Reshaping a nanobody against a Streptomyces DUF6247 protein

The site on the DUF6247 family protein of Streptomyces phaeochromogenes posed a problem of mixed chemistry. Its helices displayed aromatic and aliphatic side chains among charged ones, so a binder had to cover nonpolar surface without burying charges that lacked partners.

Target sequence: MVAHAAELDPVVPPMPERTPKALREAIAEHTPKLLPDFDEHWKWAIADTFDLGPVPAFVAFWWGEYAIARDSELDAHVHDLEHRAAESTETAEAKALLEEASKIRYRVRELEPGE

Starting nanobody: QVQLVESGGGPVEAGGSLRLSCAASGRTFNIYAMAWFRQAPGKEREFLSVLLRSGVATSIADSVKGRFTMSRDPAKITVYLQMNGLKPEDTAVYYCAAESWDTVLGLFEESAYGDWGQGTQVTVSS

Predicted structure:
Amino acid sequence: MVAHAAELDPVVPPMPERTPKALREAIAEHTPKLLPDFDEHWKWAIADTFDLGPVPAFVAFWWGEYAIARDSELDAHVHDLEHRAAESTETAEAKALLEEASKIRYRVRELEPGE
Amino acid sequence: QVQLVESGGGPVEAGGSLRLSCAASGRTFNIYAMAWFRQAPGKEREFLSVLLRSGVATSIADSVKGRFTMSRDPAKITVYLQMNGLKPEDTAVYYCAAESWDTVLGLFEESAYGDWGQGTQVTVSS
């Protein structure tokens, strides 16, 4: 039994290498709920078209989705912002909440492998 | 590639209701935000509502708040706009749009959306 404070903290797995394979492996291991949508999107956008052109955009998108989903506190925070926006009776508040969520989604796409 | 097709528009009396549908071919809505816009004669296109990837929908435009509700079916291939308490000023062409998968900001802006339907006309008579 380990009682070290750092080992008791929530562990956020690091970002994988920036490849479809490495990202899929990280998703399968740490955020398996994303895997069906990841695989369906790959099939539709790349596999069925036999077109590699969309791969960079595909990876950027799923990189961001994984970055949030792997971090339970961040995931809960983003979803709370979006939920509060849906419940808001004031347009300015709803827009501000969605903009904050979008800024987070933008920022996580800038994470590097290992972070 | 995605093709979006709106349906369910038409003439309606003031106070009435319509449900617009937007069918997407070849992919699921659960990986993109989906939005409804409208454009009244002589006006700029107006953002109405967005359904986020999470399944959370908002009706952000003040002119429609509380009257319009966005949703999707359980199969995630059709997105709806339920319009209640319709008014003559709701007369417009209504557009369904799907988020560009490389865009993360500006979900209220036309530029966030890469795929658009052809539009469906709603005409509200007094």
């Amino acid at each position: 039994m380990v009682a070290h404070a750092a080992e008791l903290d929530p562990v956020v797995p690091p970002m994988p290498e920036r490849t479809p394979k490495a990202l899929r492996e990280a998703i399968a291991e740490h955020t398996p709920k994303l895997l069906p949508d990841f695989d369906e999107h790959w099939k539709w956008a790349i596999a069925d078209t036999f077109d590699l052109g969309p791969v960079p955009a595909f990876v950027a998108f799923w990189w961001g989705e994984y970055a949030i989903a792997r971090d339970s506190e961040l995931d809960a925070h983003v979803h709370d912002l979006e939920h509060r926006a849906a419940e808001s009776t004031e347009t300015a508040e709803a827009k501000a909440l969605l903009e904050e969520a979008s800024k987070i989604r933008y920022r996580v796409r800038e994470l590097e492998p290992g972070e | 590639q995605v093709q979006l097709v709106e349906s369910g528009g038409g003439p309606v009396e003031a106070g009435g209701s319509l449900r617009l549908s937007c069918a997407a071919s070849g992919r699921t809505f659960n990986i993109y935000a989906m939005a409804w816009f409208r454009q009244a004669p002589g006006k700029e296109r107006e953002f109405l509502s967005v359904l986020l990837r999470s399944g959370v929908a908002t009706s952000i435009a003040d002119s429609v708040k509380g009257r319009f509700t966005m949703s999707r079916d359980p199969a995630k291939i059709t997105v709806y706009l339920q319009m209640n308490g319709l008014k003559p000023e709701d007369t417009a062409v209504y557009y369904c749009a799907a988020e560009s998968w490389d865009t993360v900001l500006g979900l209220f802006e036309e530029s966030a959306y890469g795929d658009w339907g052809q539009g469906t006309q709603v005409t509200v008579s007094s």

All structures and binding effects described here were inferred by computation, and none was measured. Each mutant was made from, and compared with, the best design so far, called the reference.

1. The first mutant had phenylalanine in place of Leu52 and proline in place of Val56, both in CDR2. The leucine had touched target Glu82 and Leu98, and the valine target Ala86. The pair was predicted to weaken binding greatly. No reliable complex emerged, so contacts could not show whether the larger ring or the backbone constraint of proline was responsible.

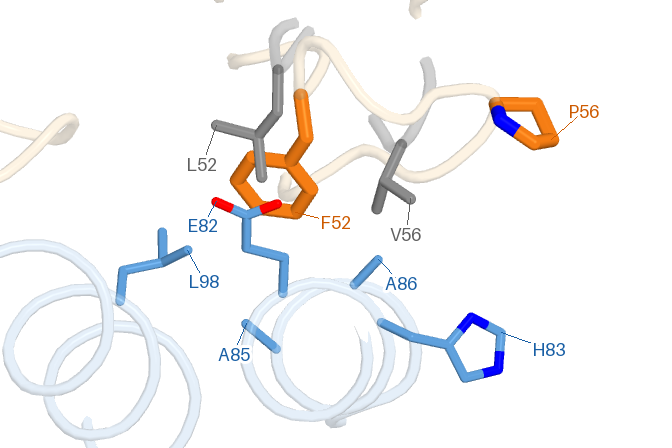
Phenylalanine in place of Leu52 and proline in place of Val56, with old side chains gray, new ones orange, and target Glu82, Ala86, Leu98 and neighbors blue. These views use one predicted model apiece and draw its polar contacts as dashes; a bond that most other predictions lack is treated as absent in the text.

2. Phenylalanine was put in place of Tyr32, a CDR1 residue hydrogen-bonded to target His41. Put simply, the modelled binder stuck more tightly, and it became the reference. The ring lay against target His41, Trp44 and Phe61, and binder Trp101 also reached Phe61. This aromatic patch apparently rewarded nonpolar packing more than a hydroxyl group.

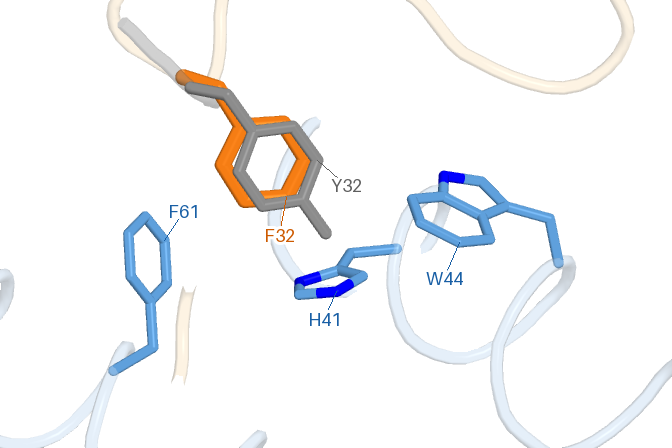
Phenylalanine in place of Tyr32, with target His41, Trp44 and Phe61.

3. This mutant had serine in place of Asn30, which had hydrogen-bonded to target Asp37, and tyrosine in place of CDR3 Glu99, which had no steady partner. With these substitutions, computed binding was tighter, and both were kept. Ser30 preserved the bond, while Tyr99 added one to target Tyr106. Binder Thr58 and Lys65 gained bonds to the target backbone, although Phe32 left target His41. The added bonds may have helped, but neither substitution was tested alone.

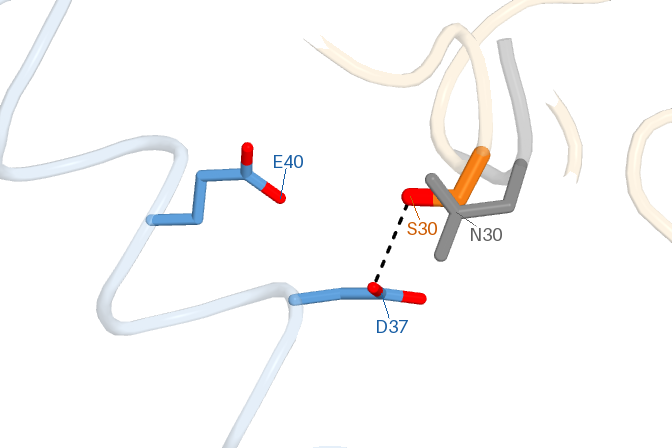
Serine in place of Asn30, with target Asp37 and Glu40.

4. Aspartate went in place of Ala33, which had no lasting target contact, and isoleucine in place of CDR3 Val104, which grazed target Tyr106. The pair improved predicted binding and was carried forward. Asp33 still had no partner and Ile104 still only grazed the tyrosine, though binder Ile31 regained contact with target Asp37. The contacts did little to explain the gain.

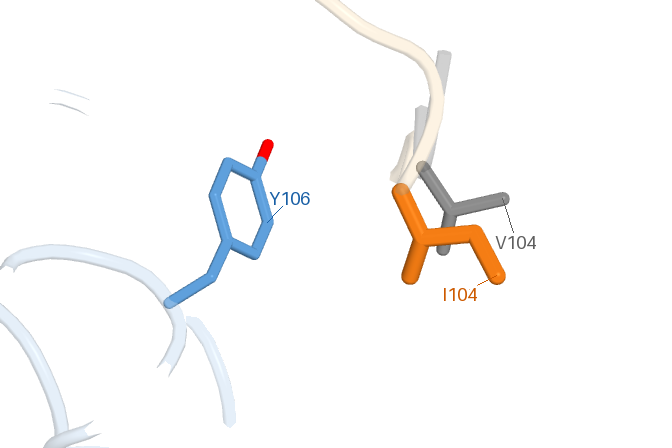
Isoleucine in place of Val104, with target Tyr106.

5. Valine returned in place of Ile104, at the edge of target Tyr106, with methionine in place of CDR3 Phe108, which had rested on target Lys95, Leu98 and Glu99. In short, the binder was expected to stick far less tightly. Val104 packed against the tyrosine, but Met108 reached only Lys95. A flexible chain probably replaced the broad ring poorly, though the reversion may also have contributed.

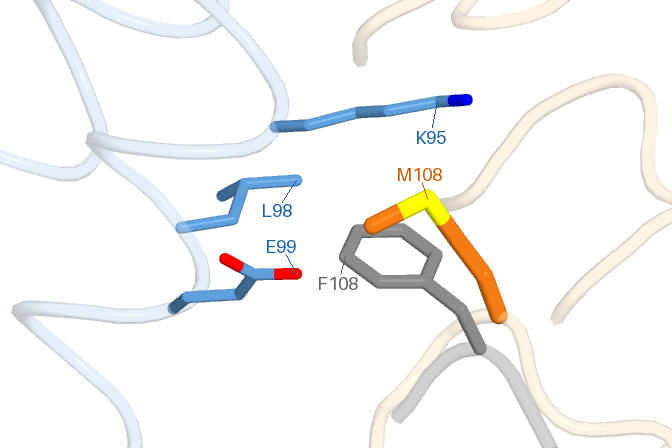
Methionine in place of Phe108, with target Lys95, Leu98 and Glu99.

6. The next mutant carried arginine in place of Ile31 and methionine in place of Thr103. The isoleucine had touched target Asp37, His41, Trp44, Phe61 and Trp62, and the threonine had made a backbone hydrogen bond to target Tyr106. For this pair, modelled binding was much looser. Arg31 formed salt bridges with target Asp37 and Glu65 but kept only Trp62 among the rings, and Met103 had no steady contact. The new charge pairs seemingly could not repay the lost packing and hydrogen bond.

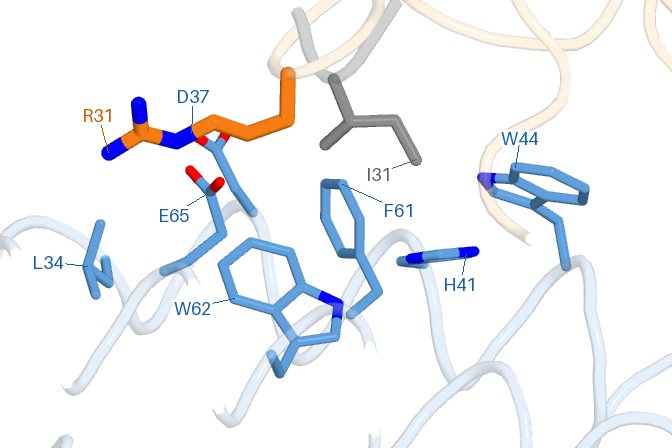
Arginine in place of Ile31, with target Asp37, His41, Trp44, Phe61, Trp62 and Glu65.

7. Tyrosine was tried in place of Val50, a CDR2 residue that brushed target Leu98. The substitution sharply weakened predicted binding. The ring gained no further hold on Leu98, and although contacts formed elsewhere, binder Ser54 and Val56 both lost target Glu82. Its bulk may have displaced the neighboring loop.

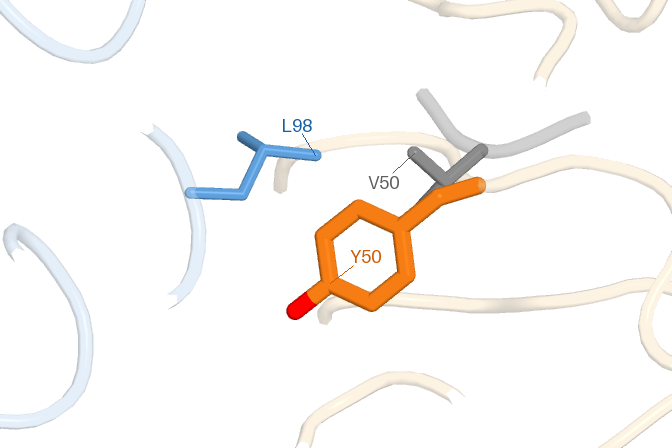
Tyrosine in place of Val50, with target Leu98.

8. Arginine in place of Ser54 was combined with histidine in place of Tyr99. The old residues had hydrogen-bonded to target Glu82 and Tyr106, respectively. The modelled binder stuck about as before, so the reference stood. Arg54 formed a salt bridge with target Asp75 and a hydrogen bond to His79 but approached the positive target Arg105, while His99 only skimmed Tyr106. Gains and losses may have cancelled.

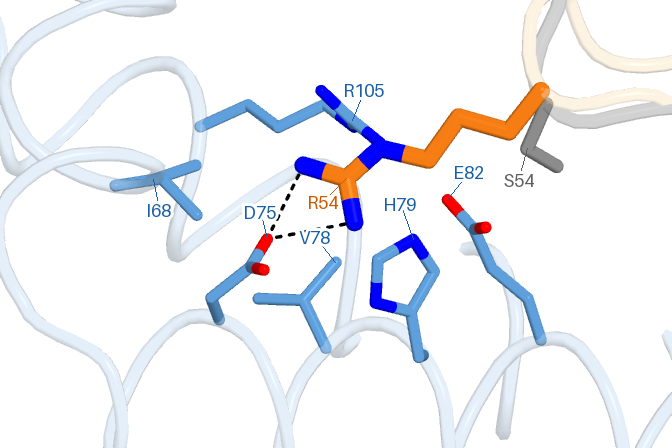
Arginine in place of Ser54, with target Asp75, His79, Glu82 and Arg105.

9. Asparagine went in place of Val56, which lay against target Glu82 and His83. This mutant was computed to bind much like the reference and was not kept. Asn56 touched target Glu82 and Ala86, an exchange suggesting that the position did not require a nonpolar side chain.

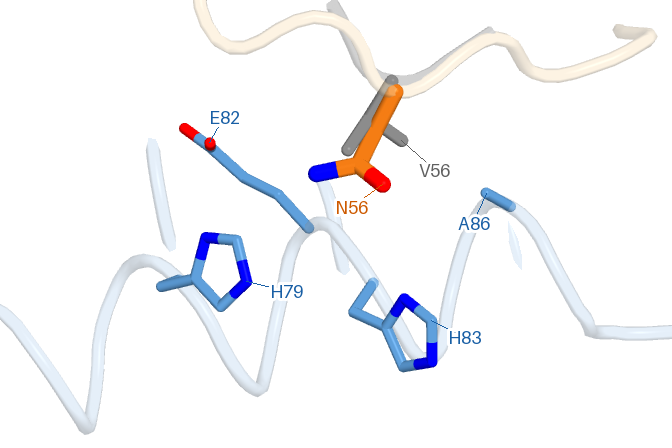
Asparagine in place of Val56, with target Glu82, His83 and Ala86.

10. Threonine in place of Ser30 and lysine in place of Tyr99 altered the hydrogen-bonding partners of target Asp37 and Tyr106. The substitutions had essentially no predicted effect, and the reference remained. Thr30 touched the aspartate without bonding, whereas Lys99 maintained the bond to the tyrosine. Both positions appeared to accept more than one polar side chain.

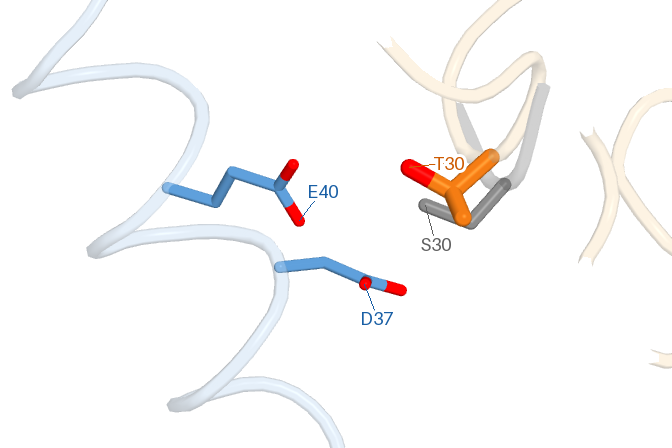
Threonine in place of Ser30, with target Asp37 and Glu40.

11. This mutant had glycine in place of Ser59, which lightly touched target Thr91, and tryptophan in place of Phe108, which covered target Lys95, Leu98 and Glu99. Put plainly, it was predicted to stick much less tightly. Trp108 missed Leu98, Gly59 grazed target Ala94, and binder Ile60 lost target Lys95. The larger ring may have fitted poorly, although glycine could also have loosened the backbone.

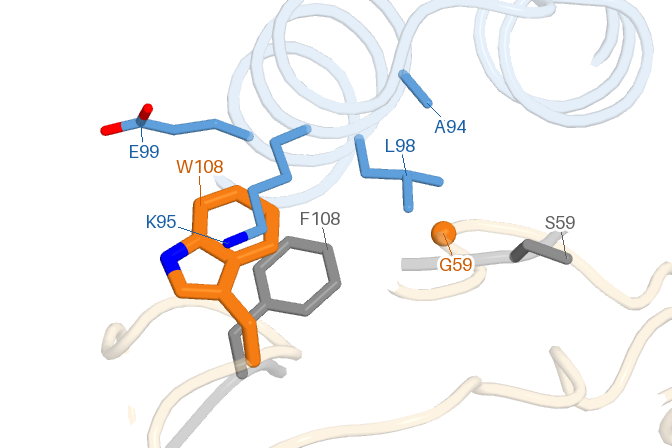
Tryptophan in place of Phe108 and glycine in place of Ser59, with target Ala94, Lys95, Leu98 and Glu99.

12. Threonine went in place of Arg53 and arginine in place of Ser54. Arg53 had touched target Phe61 and formed a salt bridge with Glu65, despite lying near target Arg105, and the serine had bonded to target Glu82. Here computed binding was looser. Thr53 had no steady partner, while Arg54 repeated its contacts from mutant 8. Since Arg54 had been tolerated there, removal of Arg53 was the likelier cause.

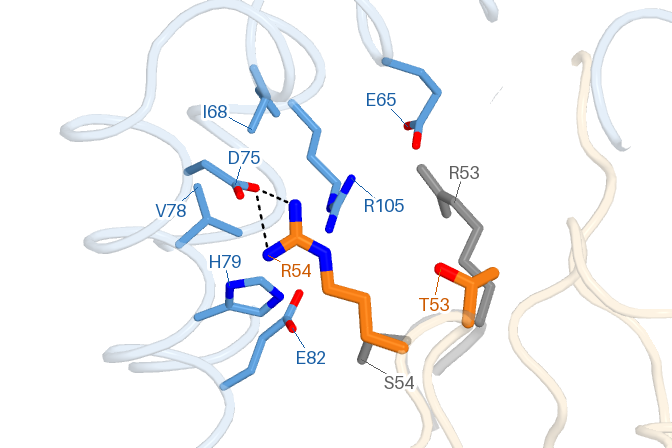
Threonine in place of Arg53 and arginine in place of Ser54, with target Glu65, Asp75, His79, Glu82 and Arg105.

13. Aspartate in place of Ser30, the partner of target Asp37, accompanied glycine in place of Phe108, the ring over target Lys95, Leu98 and Glu99. The pair was predicted to weaken binding severely. The binder could not be placed with confidence, so repulsion between the aspartates and loss of the ring's packing remained only plausible explanations.

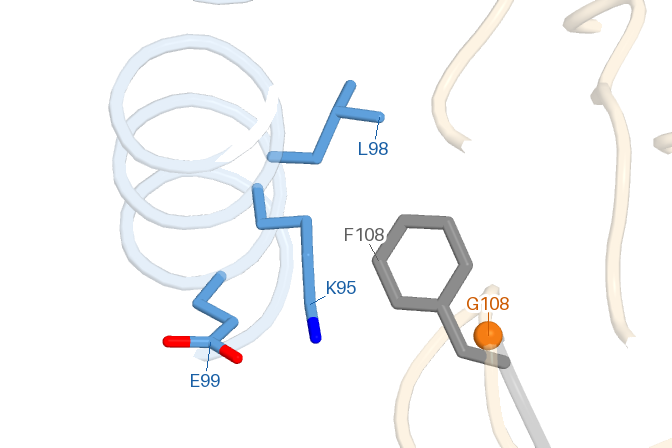
Glycine in place of Phe108, with target Lys95, Leu98 and Glu99.

14. Tyrosine was put in place of Val56, beside target Glu82 and His83. The binder was expected to stick about as tightly as before, and valine was retained. Tyr56 kept both contacts and added target Ala86. As with asparagine, the position seemed accommodating, with little to gain from a change.

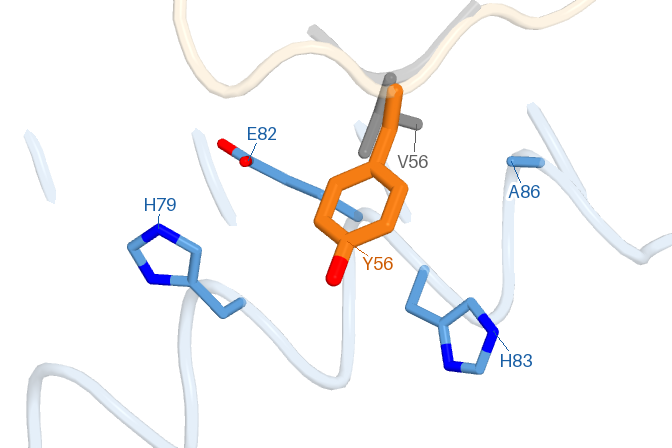
Tyrosine in place of Val56, with target Glu82, His83 and Ala86.

15. Glutamine went in place of Tyr99, which hydrogen-bonded to target Tyr106, and asparagine in place of Leu105, which brushed the same residue. With this pair, modelled binding was far looser. Gln99 made no lasting contact, Asn105 remained marginal, and binder Lys65 lost its bond to the backbone of target Ser88. Mutant 8 had given up the Tyr106 bond without net cost, so the contacts explained this result incompletely. The leucine may have supported the shape of CDR3.

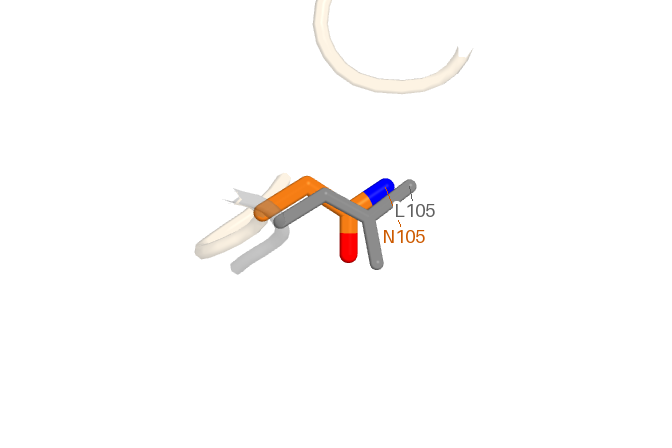
Asparagine in place of Leu105, with no target residue near enough to be drawn.

16. Methionine was tried in place of Ile104, which made glancing contact with target Tyr106. The substitution had no appreciable effect on predicted binding and was not adopted. Met104 packed more fully against the tyrosine, suggesting that extra contact there was worth little.

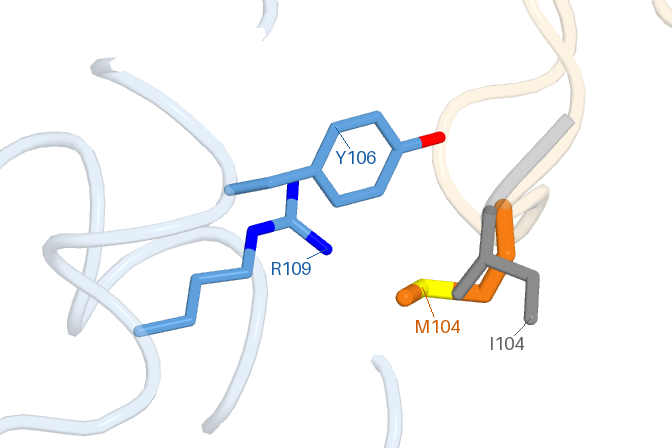
Methionine in place of Ile104, with target Tyr106 and Arg109.

The best design overall was mutant 4, which carried Ser30, Phe32, Asp33, Tyr99 and Ile104. Its interface was modelled with confidence, and it was predicted to bind far better than the starting nanobody.

Final sequence: QVQLVESGGGPVEAGGSLRLSCAASGRTFSIFDMAWFRQAPGKEREFLSVLLRSGVATSIADSVKGRFTMSRDPAKITVYLQMNGLKPEDTAVYYCAAYSWDTILGLFEESAYGDWGQGTQVTVSS

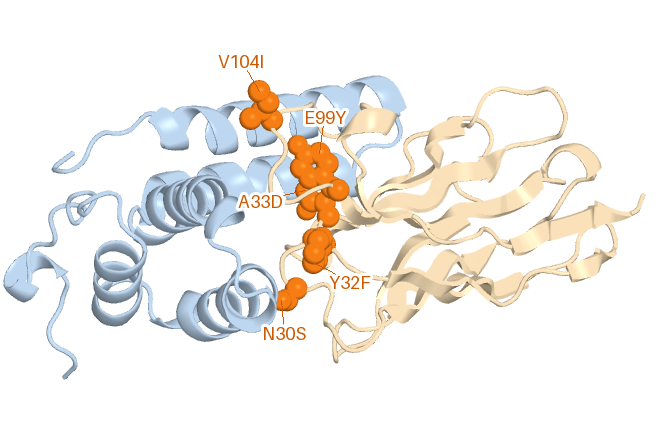
The final complex, with the target pale blue, the binder pale orange, and side chains that differ from the start as orange spheres.

Taken together, the predictions favored nonpolar side chains on the target's aromatic patch around Trp44 and Phe61, supplied by binder Ile31, Phe32 and Trp101. They also favored phenylalanine at binder position 108, against target Leu98. Every mutant that replaced it fared much worse, although each carried a second substitution. Around these patches, the preferred design had a positive Arg53 opposite target Glu65, a small neutral hydrogen-bond donor at position 30 beside target Asp37, and a polar side chain at position 99 able to reach target Tyr106.

Binder position 56 accepted asparagine or tyrosine, and position 104 accepted methionine as readily as isoleucine. The predictions disfavored a bulky ring at position 50. On the weaker evidence of paired substitutions, they also disfavored arginine at 31, loss of Arg53, phenylalanine at 52 with proline at 56, and glutamine at 99 with asparagine at 105.